User: What is the target, and where does the binder sit?

Advisor: It is 2-amino-4-hydroxy-6-hydroxymethyldihydropteridine diphosphokinase from Aquimarina, an enzyme of folate synthesis. A 69-residue minibinder covers a site made mostly of loops and a short stretch of strand. All structures and outcomes here come from comparing computed models, not from measurement.

User: Here are the starting sequences.

Target: MKTKKTITELLISLGSNIEPRDFYLQQAVSLIKQHLGKVVNYSSVYQTPAWGFVSTTFLNACVTIQTDKDTKSALNILQHIEIDLGRKQKEGAAYEARPIDLDIIYSSEGIFCYRKLTVPHPLMQQRKFVLIPMLDIAAHQRHPLLHKTTQELLKNCTDSSEIRLTKYQLT

Binder: QFAGFMSPELKKAYDNLSQEILEKFYLYVKRLLREARASGEYSPAEIRVLESQLKYMAKRGFSPEILNQ

The predicted pose of the binder on its target:
Amino acid sequence: MKTKKTITELLISLGSNIEPRDFYLQQAVSLIKQHLGKVVNYSSVYQTPAWGFVSTTFLNACVTIQTDKDTKSALNILQHIEIDLGRKQKEGAAYEARPIDLDIIYSSEGIFCYRKLTVPHPLMQQRKFVLIPMLDIAAHQRHPLLHKTTQELLKNCTDSSEIRLTKYQLT
Amino acid sequence: QFAGFMSPELKKAYDNLSQEILEKFYLYVKRLLREARASGEYSPAEIRVLESQLKYMAKRGFSPEILNQ
Repeated sequence: MKTKKTITELLISLGSNIEPRDFYLQQAVSLIKQHLGKVVNYSSVYQTPAWGFVSTTFLNACVTIQTDKDTKSALNILQHIEIDLGRKQKEGAAYEARPIDLDIIYSSEGIFCYRKLTVPHPLMQQRKFVLIPMLDIAAHQRHPLLHKTTQELLKNCTDSSEIRLTKYQLT
Repeated sequence: QFAGFMSPELKKAYDNLSQEILEKFYLYVKRLLREARASGEYSPAEIRVLESQLKYMAKRGFSPEILNQ
């Protein structure tokens, strides 16, 4: 009889600003299912404005997954997925936009801080492109440091970005 | 000047973190701020949020090794 494994629940944010953006979101979800764990909830897909010098708009979504990996192992898997979907920097040092950004927003293991990852991210409460998709699937989940729900965080958010619902659906 | 950058709730959250965890958060936010200033992909408001968080966390007192990274 096999030993029962501990299940970690992760809330993961997905973003893409390289066409075809919906393809990259869906490929990331498919690879998460293959290598990391079961997707138990999907948000709608939203279009969000670019920041700074980035000229293209993003598609953003989030998912909740269940996995037998711990948060550190999950991060490593997500980083490999980003690399598999990514492109090399163009010759001549021009920046290449990344096809997919995958971030762990919440973990059932709580607060996690390892090298280049912080869970929760220190800017998430000021980013509509994180909070708006989270309302679809985690409206009542509490931030582990602020003890506020997604609804409460968004109420206090000062981000003026225009976030628009799209018809894209992740599966 | 900018209301809500260091809300009472965020201050309480950082105050309740252990020294070890707070140091890790500080180092992460410090690195993120350097990247944000270099990239131009962050709004001025976001940069001020990160600066305010670093200033607040530093009040706890860190070793020179932490402060100088």

What does the binder edit Ser43Ala do?

Advisor: It is predicted to be harmless, with no gain. Either side chain at this loop position rests against the target's Trp51, so the hydroxyl seems dispensable. The binder keeps Ser43.

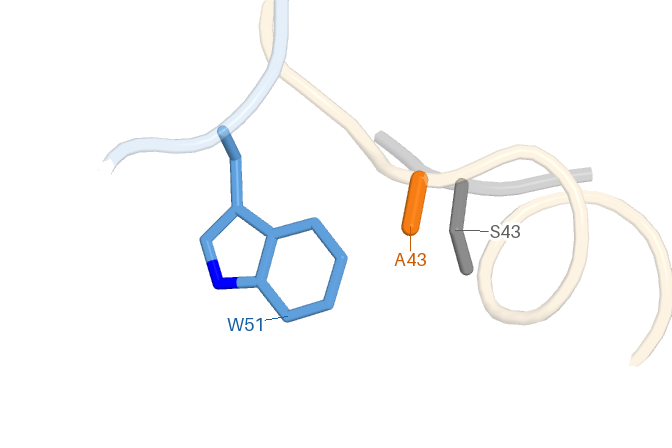
Ser43Ala beside Trp51, with the old side chain gray, the new one orange and target residues blue. In every panel, a dashed line is a polar contact in that particular model; the text goes by what most predictions agree on, which may be fewer bonds.

User: What about Glu46Met?

Advisor: Predicted binding is far weaker. Glu46, in the binder's third helix, lies against the target's Leu123 and forms a salt bridge with its Arg127. Methionine cannot pair with that charge, and the mutant has no reliable placement on the target.

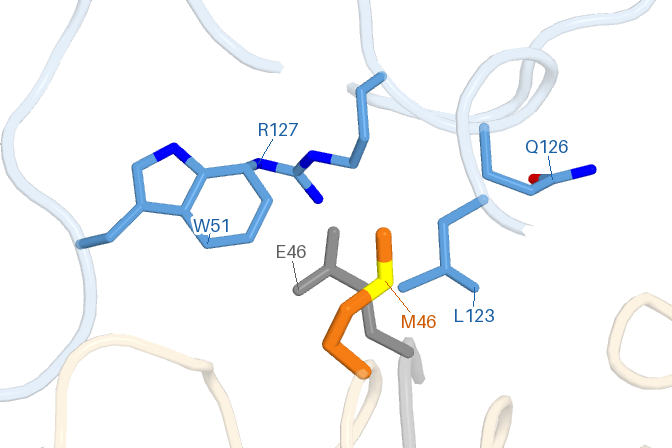
Glu46Met with the target's Trp51, Leu123, Gln126 and Arg127.

User: And Glu46Gln?

Advisor: This is predicted to destabilize the complex greatly, again leaving its arrangement uncertain. Glutamine has nearly the shape of glutamate but is neutral, which suggests that the charge matters.

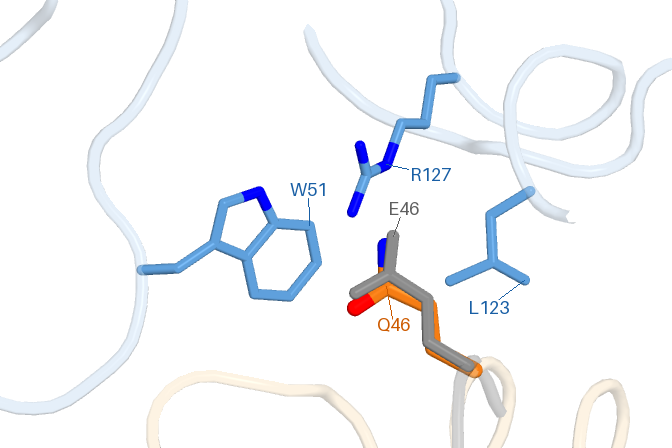
Glu46Gln with the target's Trp51, Leu123 and Arg127.

User: How does Glu46Asp fare?

Advisor: It is predicted to diminish binding, though less severely, and its placement is also doubtful. Aspartate keeps the charge but is one carbon shorter, so reaching Arg127 probably matters too. Glu46 stays.

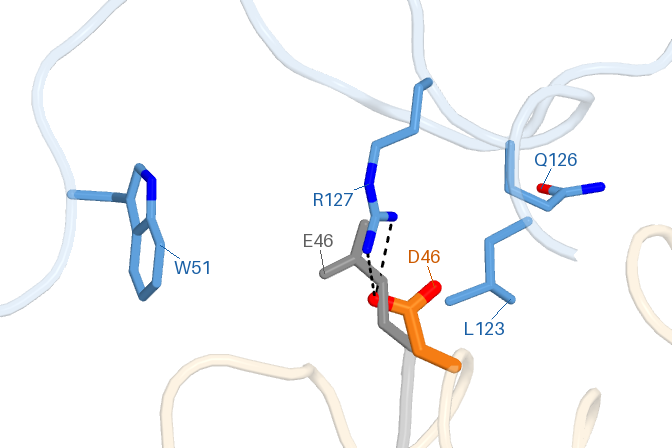
Glu46Asp with the target's Trp51, Leu123, Gln126 and Arg127.

User: What happens with Glu9Gln/Leu10Glu/Leu50Glu?

Advisor: The set is predicted to be very harmful, and no dependable complex emerges. In the binder's first helix, Glu9 pairs with the target's Lys148 and Leu10 touches its Leu146, while Leu50 in the third helix meets its Leu123. Removing a salt bridge and putting charges against leucines could each hurt, but the effects cannot be separated.

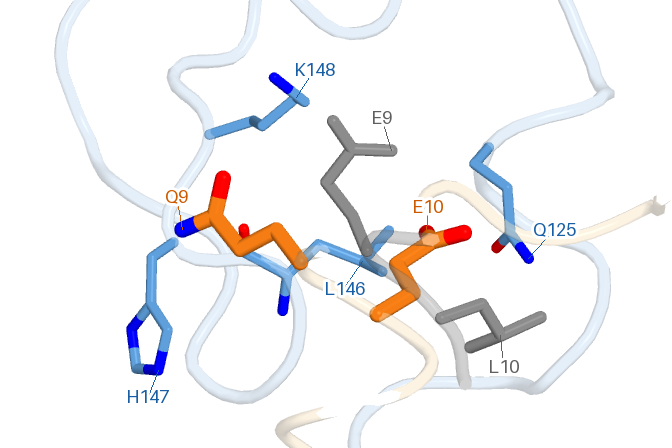
Leu10Glu and Glu9Gln, overlaid on the earlier design's pose, with the target's Gln125, Leu146, His147 and Lys148.

User: What does Ala13Gly do?

Advisor: Predicted binding is stronger, and this mutant becomes the best design so far. Ala13, in the first helix, rests on the target's Leu145, which glycine only grazes. The binder's Phe25 now reaches the target's Pro120, and its Leu50 reaches Pro122, although the Glu9 salt bridge and a contact between binder Arg31 and target Lys116 disappear. Removing the methyl group may let the binder settle differently.

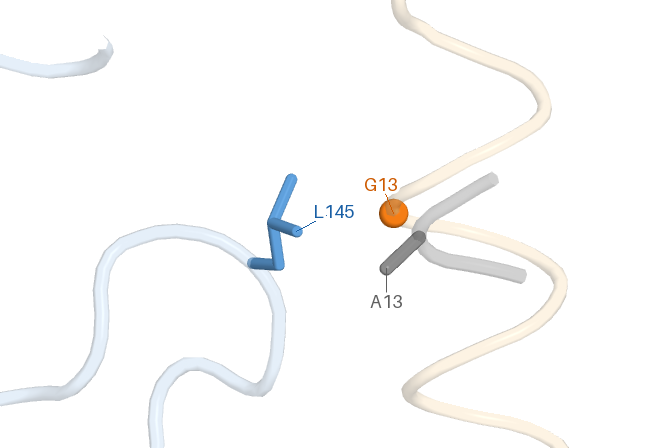
Ala13Gly beside the target's Leu145.

User: And Gly13Asp, at the same position?

Advisor: It is predicted to diminish binding sharply, with no trustworthy docking. Aspartate would put bulk and charge beside the nonpolar Leu145, where even alanine seems less suitable than glycine. Gly13 stays.

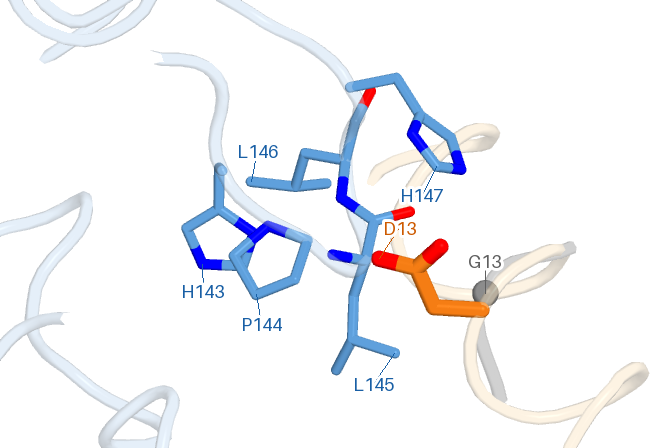
Gly13Asp, overlaid on the earlier design's pose, with the target's His143, Pro144, Leu145, Leu146 and His147.

User: How about Lys24Glu?

Advisor: Predicted binding is weaker, so Lys24 remains. Both residues touch the target's Cys113 from the second helix, but the mutant loses the contact between Phe25 and Pro120. The cost may therefore be indirect.

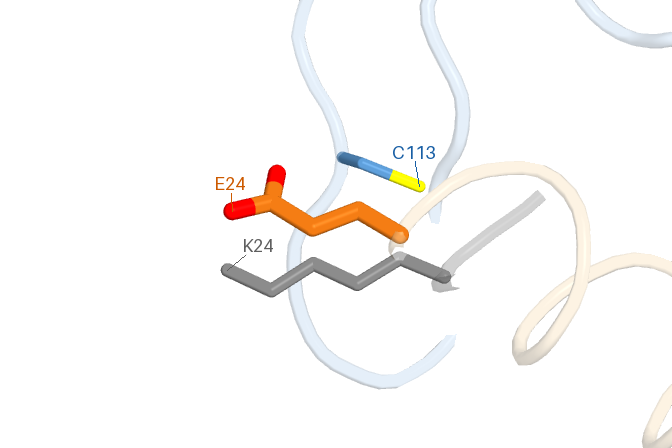
Lys24Glu beside the target's Cys113.

User: What is the effect of Leu32Gln?

Advisor: A large destabilization is predicted, and the binder's position becomes uncertain. Leu32, in the second helix, only brushes the target's His121, Pro122 and Leu123, so direct contacts explain little. A polar amide may suit this largely nonpolar spot poorly, or disturb the binder's own core.

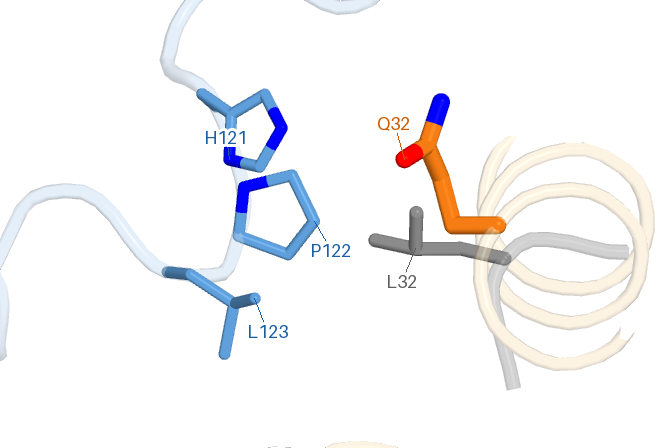
Leu32Gln with the target's His121, Pro122 and Leu123.

User: And Val49Leu?

Advisor: This edit is predicted to boost binding and joins Gly13 in the best design so far. Both side chains meet the target's Leu123 from the third helix, but the Glu9 salt bridge to Lys148 and the Arg31 contact with Lys116 return. Leucine may adjust the binder's seating, and it generally favors helices more than valine does.

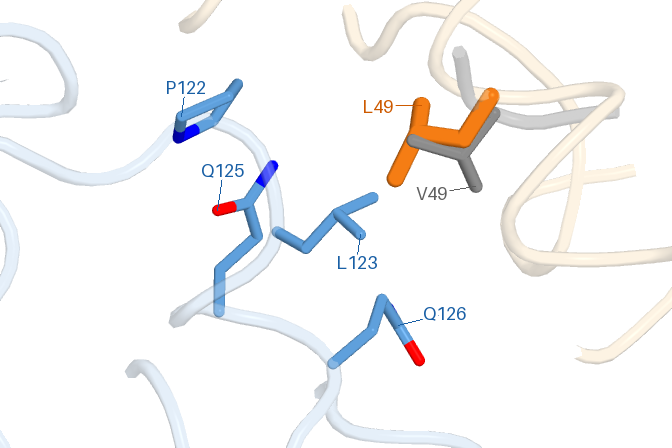
Val49Leu with the target's Pro122, Leu123, Gln125 and Gln126.

User: What does Lys24Met do?

Advisor: It is predicted to be harmful and is dropped. Methionine still touches Cys113, and binder Glu41 and Ser43 gain contacts with target Val54 and Trp51, respectively. However, binder Tyr14 leaves Leu145 and Phe25 again leaves Pro120, losses that may outweigh the gains.

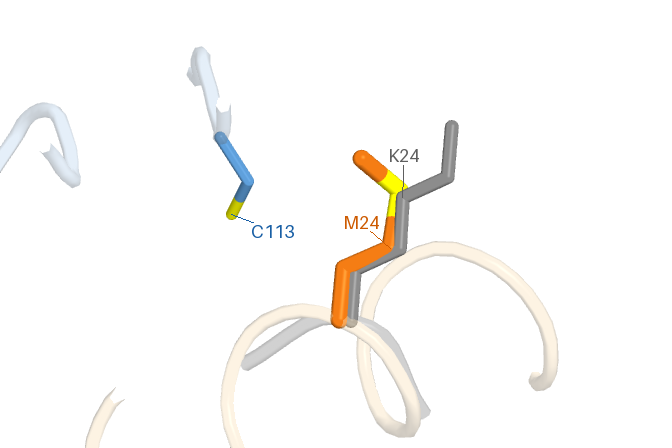
Lys24Met beside the target's Cys113.

User: How does Val29Tyr turn out?

Advisor: Predicted binding is about the same, so Val29 stays. Either residue lies against the target's Pro122 from the second helix, suggesting room for a ring but no reward for it. Binder Leu49 picks up target Gln126, while Arg31 loses Lys116.

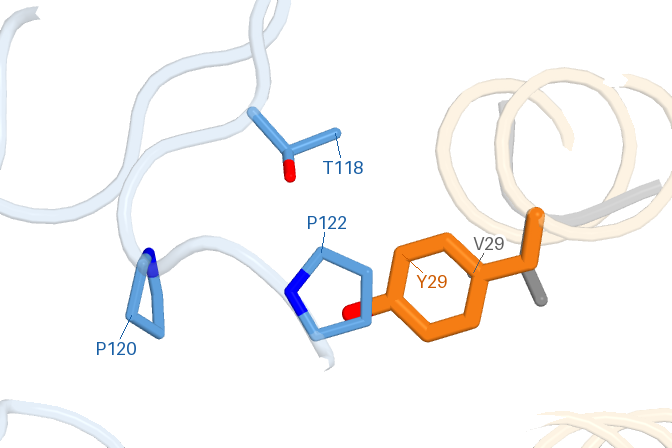
Val29Tyr with the target's Thr118, Pro120 and Pro122.

User: What about Leu10Arg/Tyr28Arg/Leu50Ile?

Advisor: Together they are predicted to destabilize the complex severely, leaving no credible arrangement. Beforehand, Leu10 touches Leu146, Leu50 touches Pro122 and Leu123, and the second helix's Tyr28 spans the target's Lys116, Leu117, Thr118 and Pro122. Arginine could be unwelcome beside Leu146 or the positive Lys116, but no single edit can be blamed.

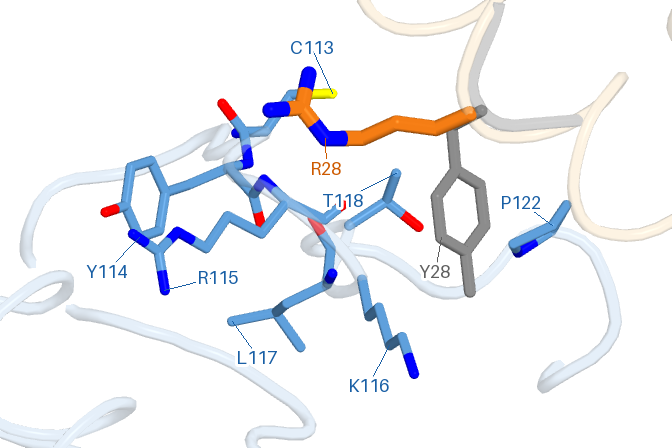
Tyr28Arg, overlaid on the earlier design's pose, with the target's Cys113, Tyr114, Arg115, Lys116, Leu117, Thr118 and Pro122.

User: And Leu49Thr?

Advisor: It is predicted to be harmless but no improvement, and Leu49 is kept. Threonine holds the Leu123 contact and hydrogen-bonds to the target's Gln126. That bond may compensate for the smaller nonpolar surface.

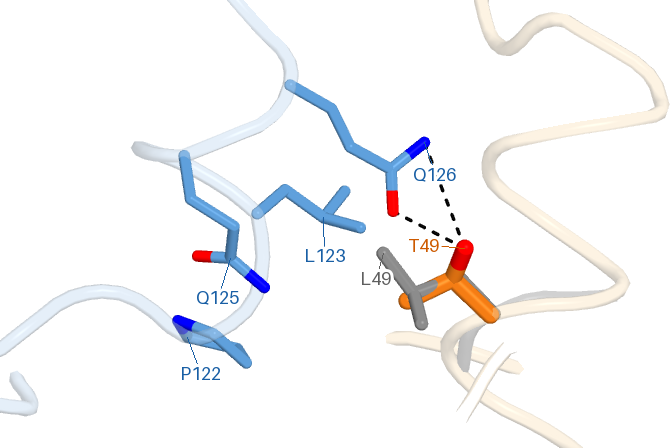
Leu49Thr with the target's Pro122, Leu123, Gln125 and Gln126.

User: What happens with Phe5Glu/Tyr28Asn/Pro44Glu?

Advisor: The combination is predicted to stabilize the complex, and all three edits enter the best design so far. In place of tyrosine's broad packing, Asn28 hydrogen-bonds to the target's Thr118 and to the backbone of its Arg115 and Leu117, a job that suits a short amide. Binder Leu17 also gains target Ile111, and binder Glu35 forms a salt bridge with Lys116. Position 5, in a loop, and position 44, in the third helix, make no lasting target contact before or after. Asn28 is thus a plausible contributor, though its effect is not isolated.

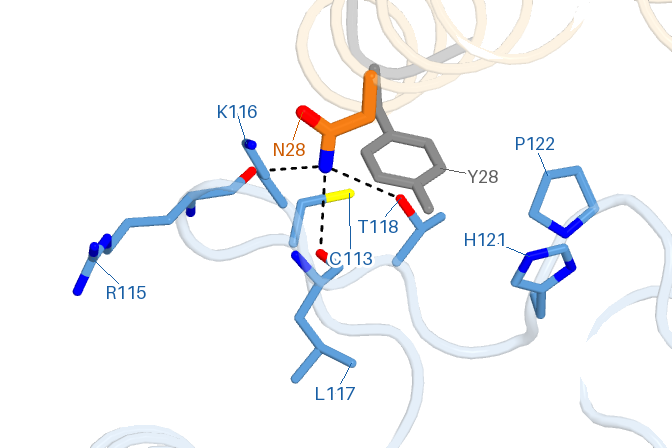
Tyr28Asn with the target's Cys113, Arg115, Lys116, Leu117, Thr118, His121 and Pro122.

User: How about Arg31Lys/Glu35Ala/Glu46Phe?

Advisor: Predicted binding is much weaker, with no reliable bound structure. The edits alter Arg31, which leans on Lys116, and remove the acids that pair with Lys116 and Arg127. Given the earlier Glu46 mutants, losing that residue could be enough, though the other edits may contribute.

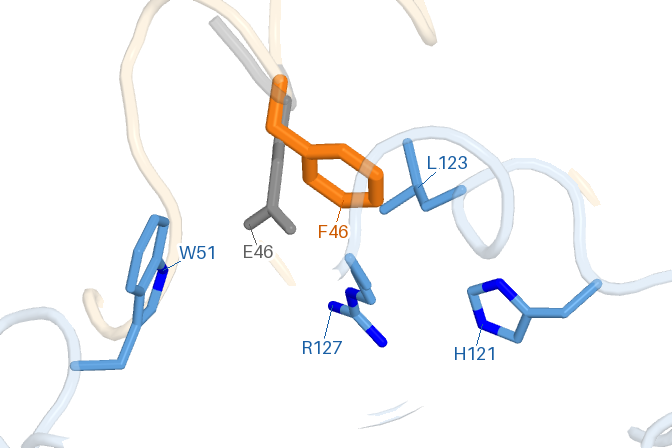
Glu46Phe, overlaid on the earlier design's pose, with the target's Trp51, His121, Leu123 and Arg127.

User: What does Lys24Glu do in the current design?

Advisor: Here it is predicted to be harmless, without any benefit, so Lys24 stays. The Cys113 contact persists, and this time Phe25 keeps Pro120. The earlier penalty apparently depends on the rest of the binder.

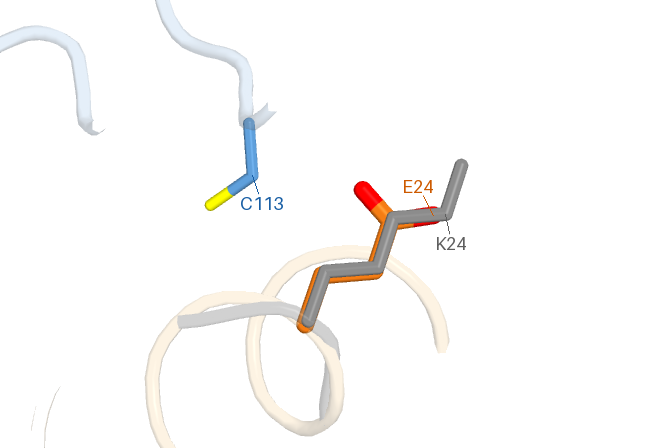
Lys24Glu in the current design, beside the target's Cys113.

User: And Glu41Asp?

Advisor: Predicted binding is essentially unchanged, and the edit is not kept. Glu41, in a binder loop, skims the target's Trp51, Gly52 and Val54, while aspartate skims just Trp51 and Val54. Such light contact probably makes length unimportant.

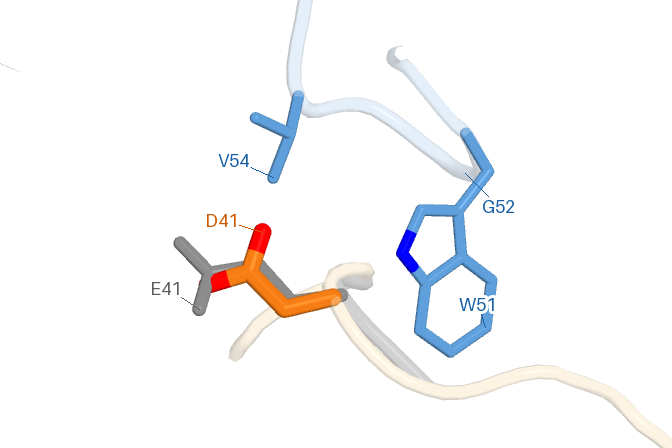
Glu41Asp with the target's Trp51, Gly52 and Val54.

User: Which design is best overall?

Advisor: The one carrying Phe5Glu/Ala13Gly/Tyr28Asn/Pro44Glu/Val49Leu. Its predicted binding is far stronger than the starting design's, and its interface is modelled with confidence.

Its sequence is: QFAGEMSPELKKGYDNLSQEILEKFYLNVKRLLREARASGEYSEAEIRLLESQLKYMAKRGFSPEILNQ

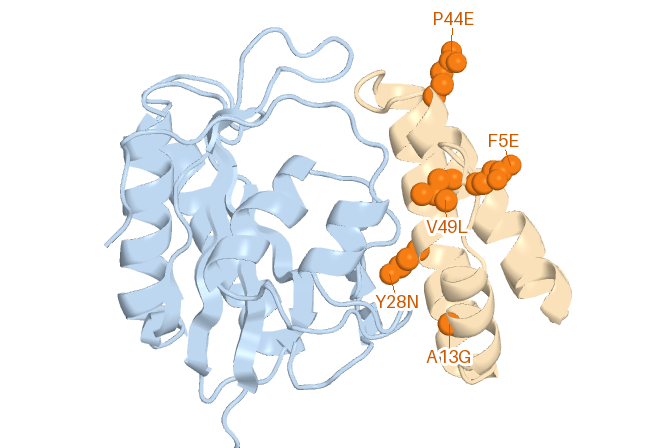
The whole final complex, with the target pale blue, the binder pale orange and side chains that differ from the start as orange spheres.

User: So what does this target want from a binder?

Advisor: The predictions favor nonpolar contact with two patches. Binder Val29, Leu32, Tyr42, Leu49 and Leu50 cover the target's Pro122 and Leu123. Binder Leu10, Tyr14, Leu17 and Phe25 cover the patch around Leu145 and Leu146, with Phe25 extending to Ile111, Cys113, Thr118 and Pro120. Glycine is preferred at binder position 13.

Around these patches, binder acids meet target bases: Glu46 with Arg127, Glu35 with Lys116 and Glu9 with Lys148. The evidence is clearest for Glu46, where both charge and length appear necessary. Binder Asn28 and Gln53 add hydrogen bonds to the target's backbone, though neither is tested alone.

Binder positions 29, 41, 43 and 49 tolerate some variation, while position 24 depends on context. The predictions argue against replacing Glu46, putting aspartate at 13 or making Leu32 polar and, less certainly, against charges at 10 and 50 or arginine at 28.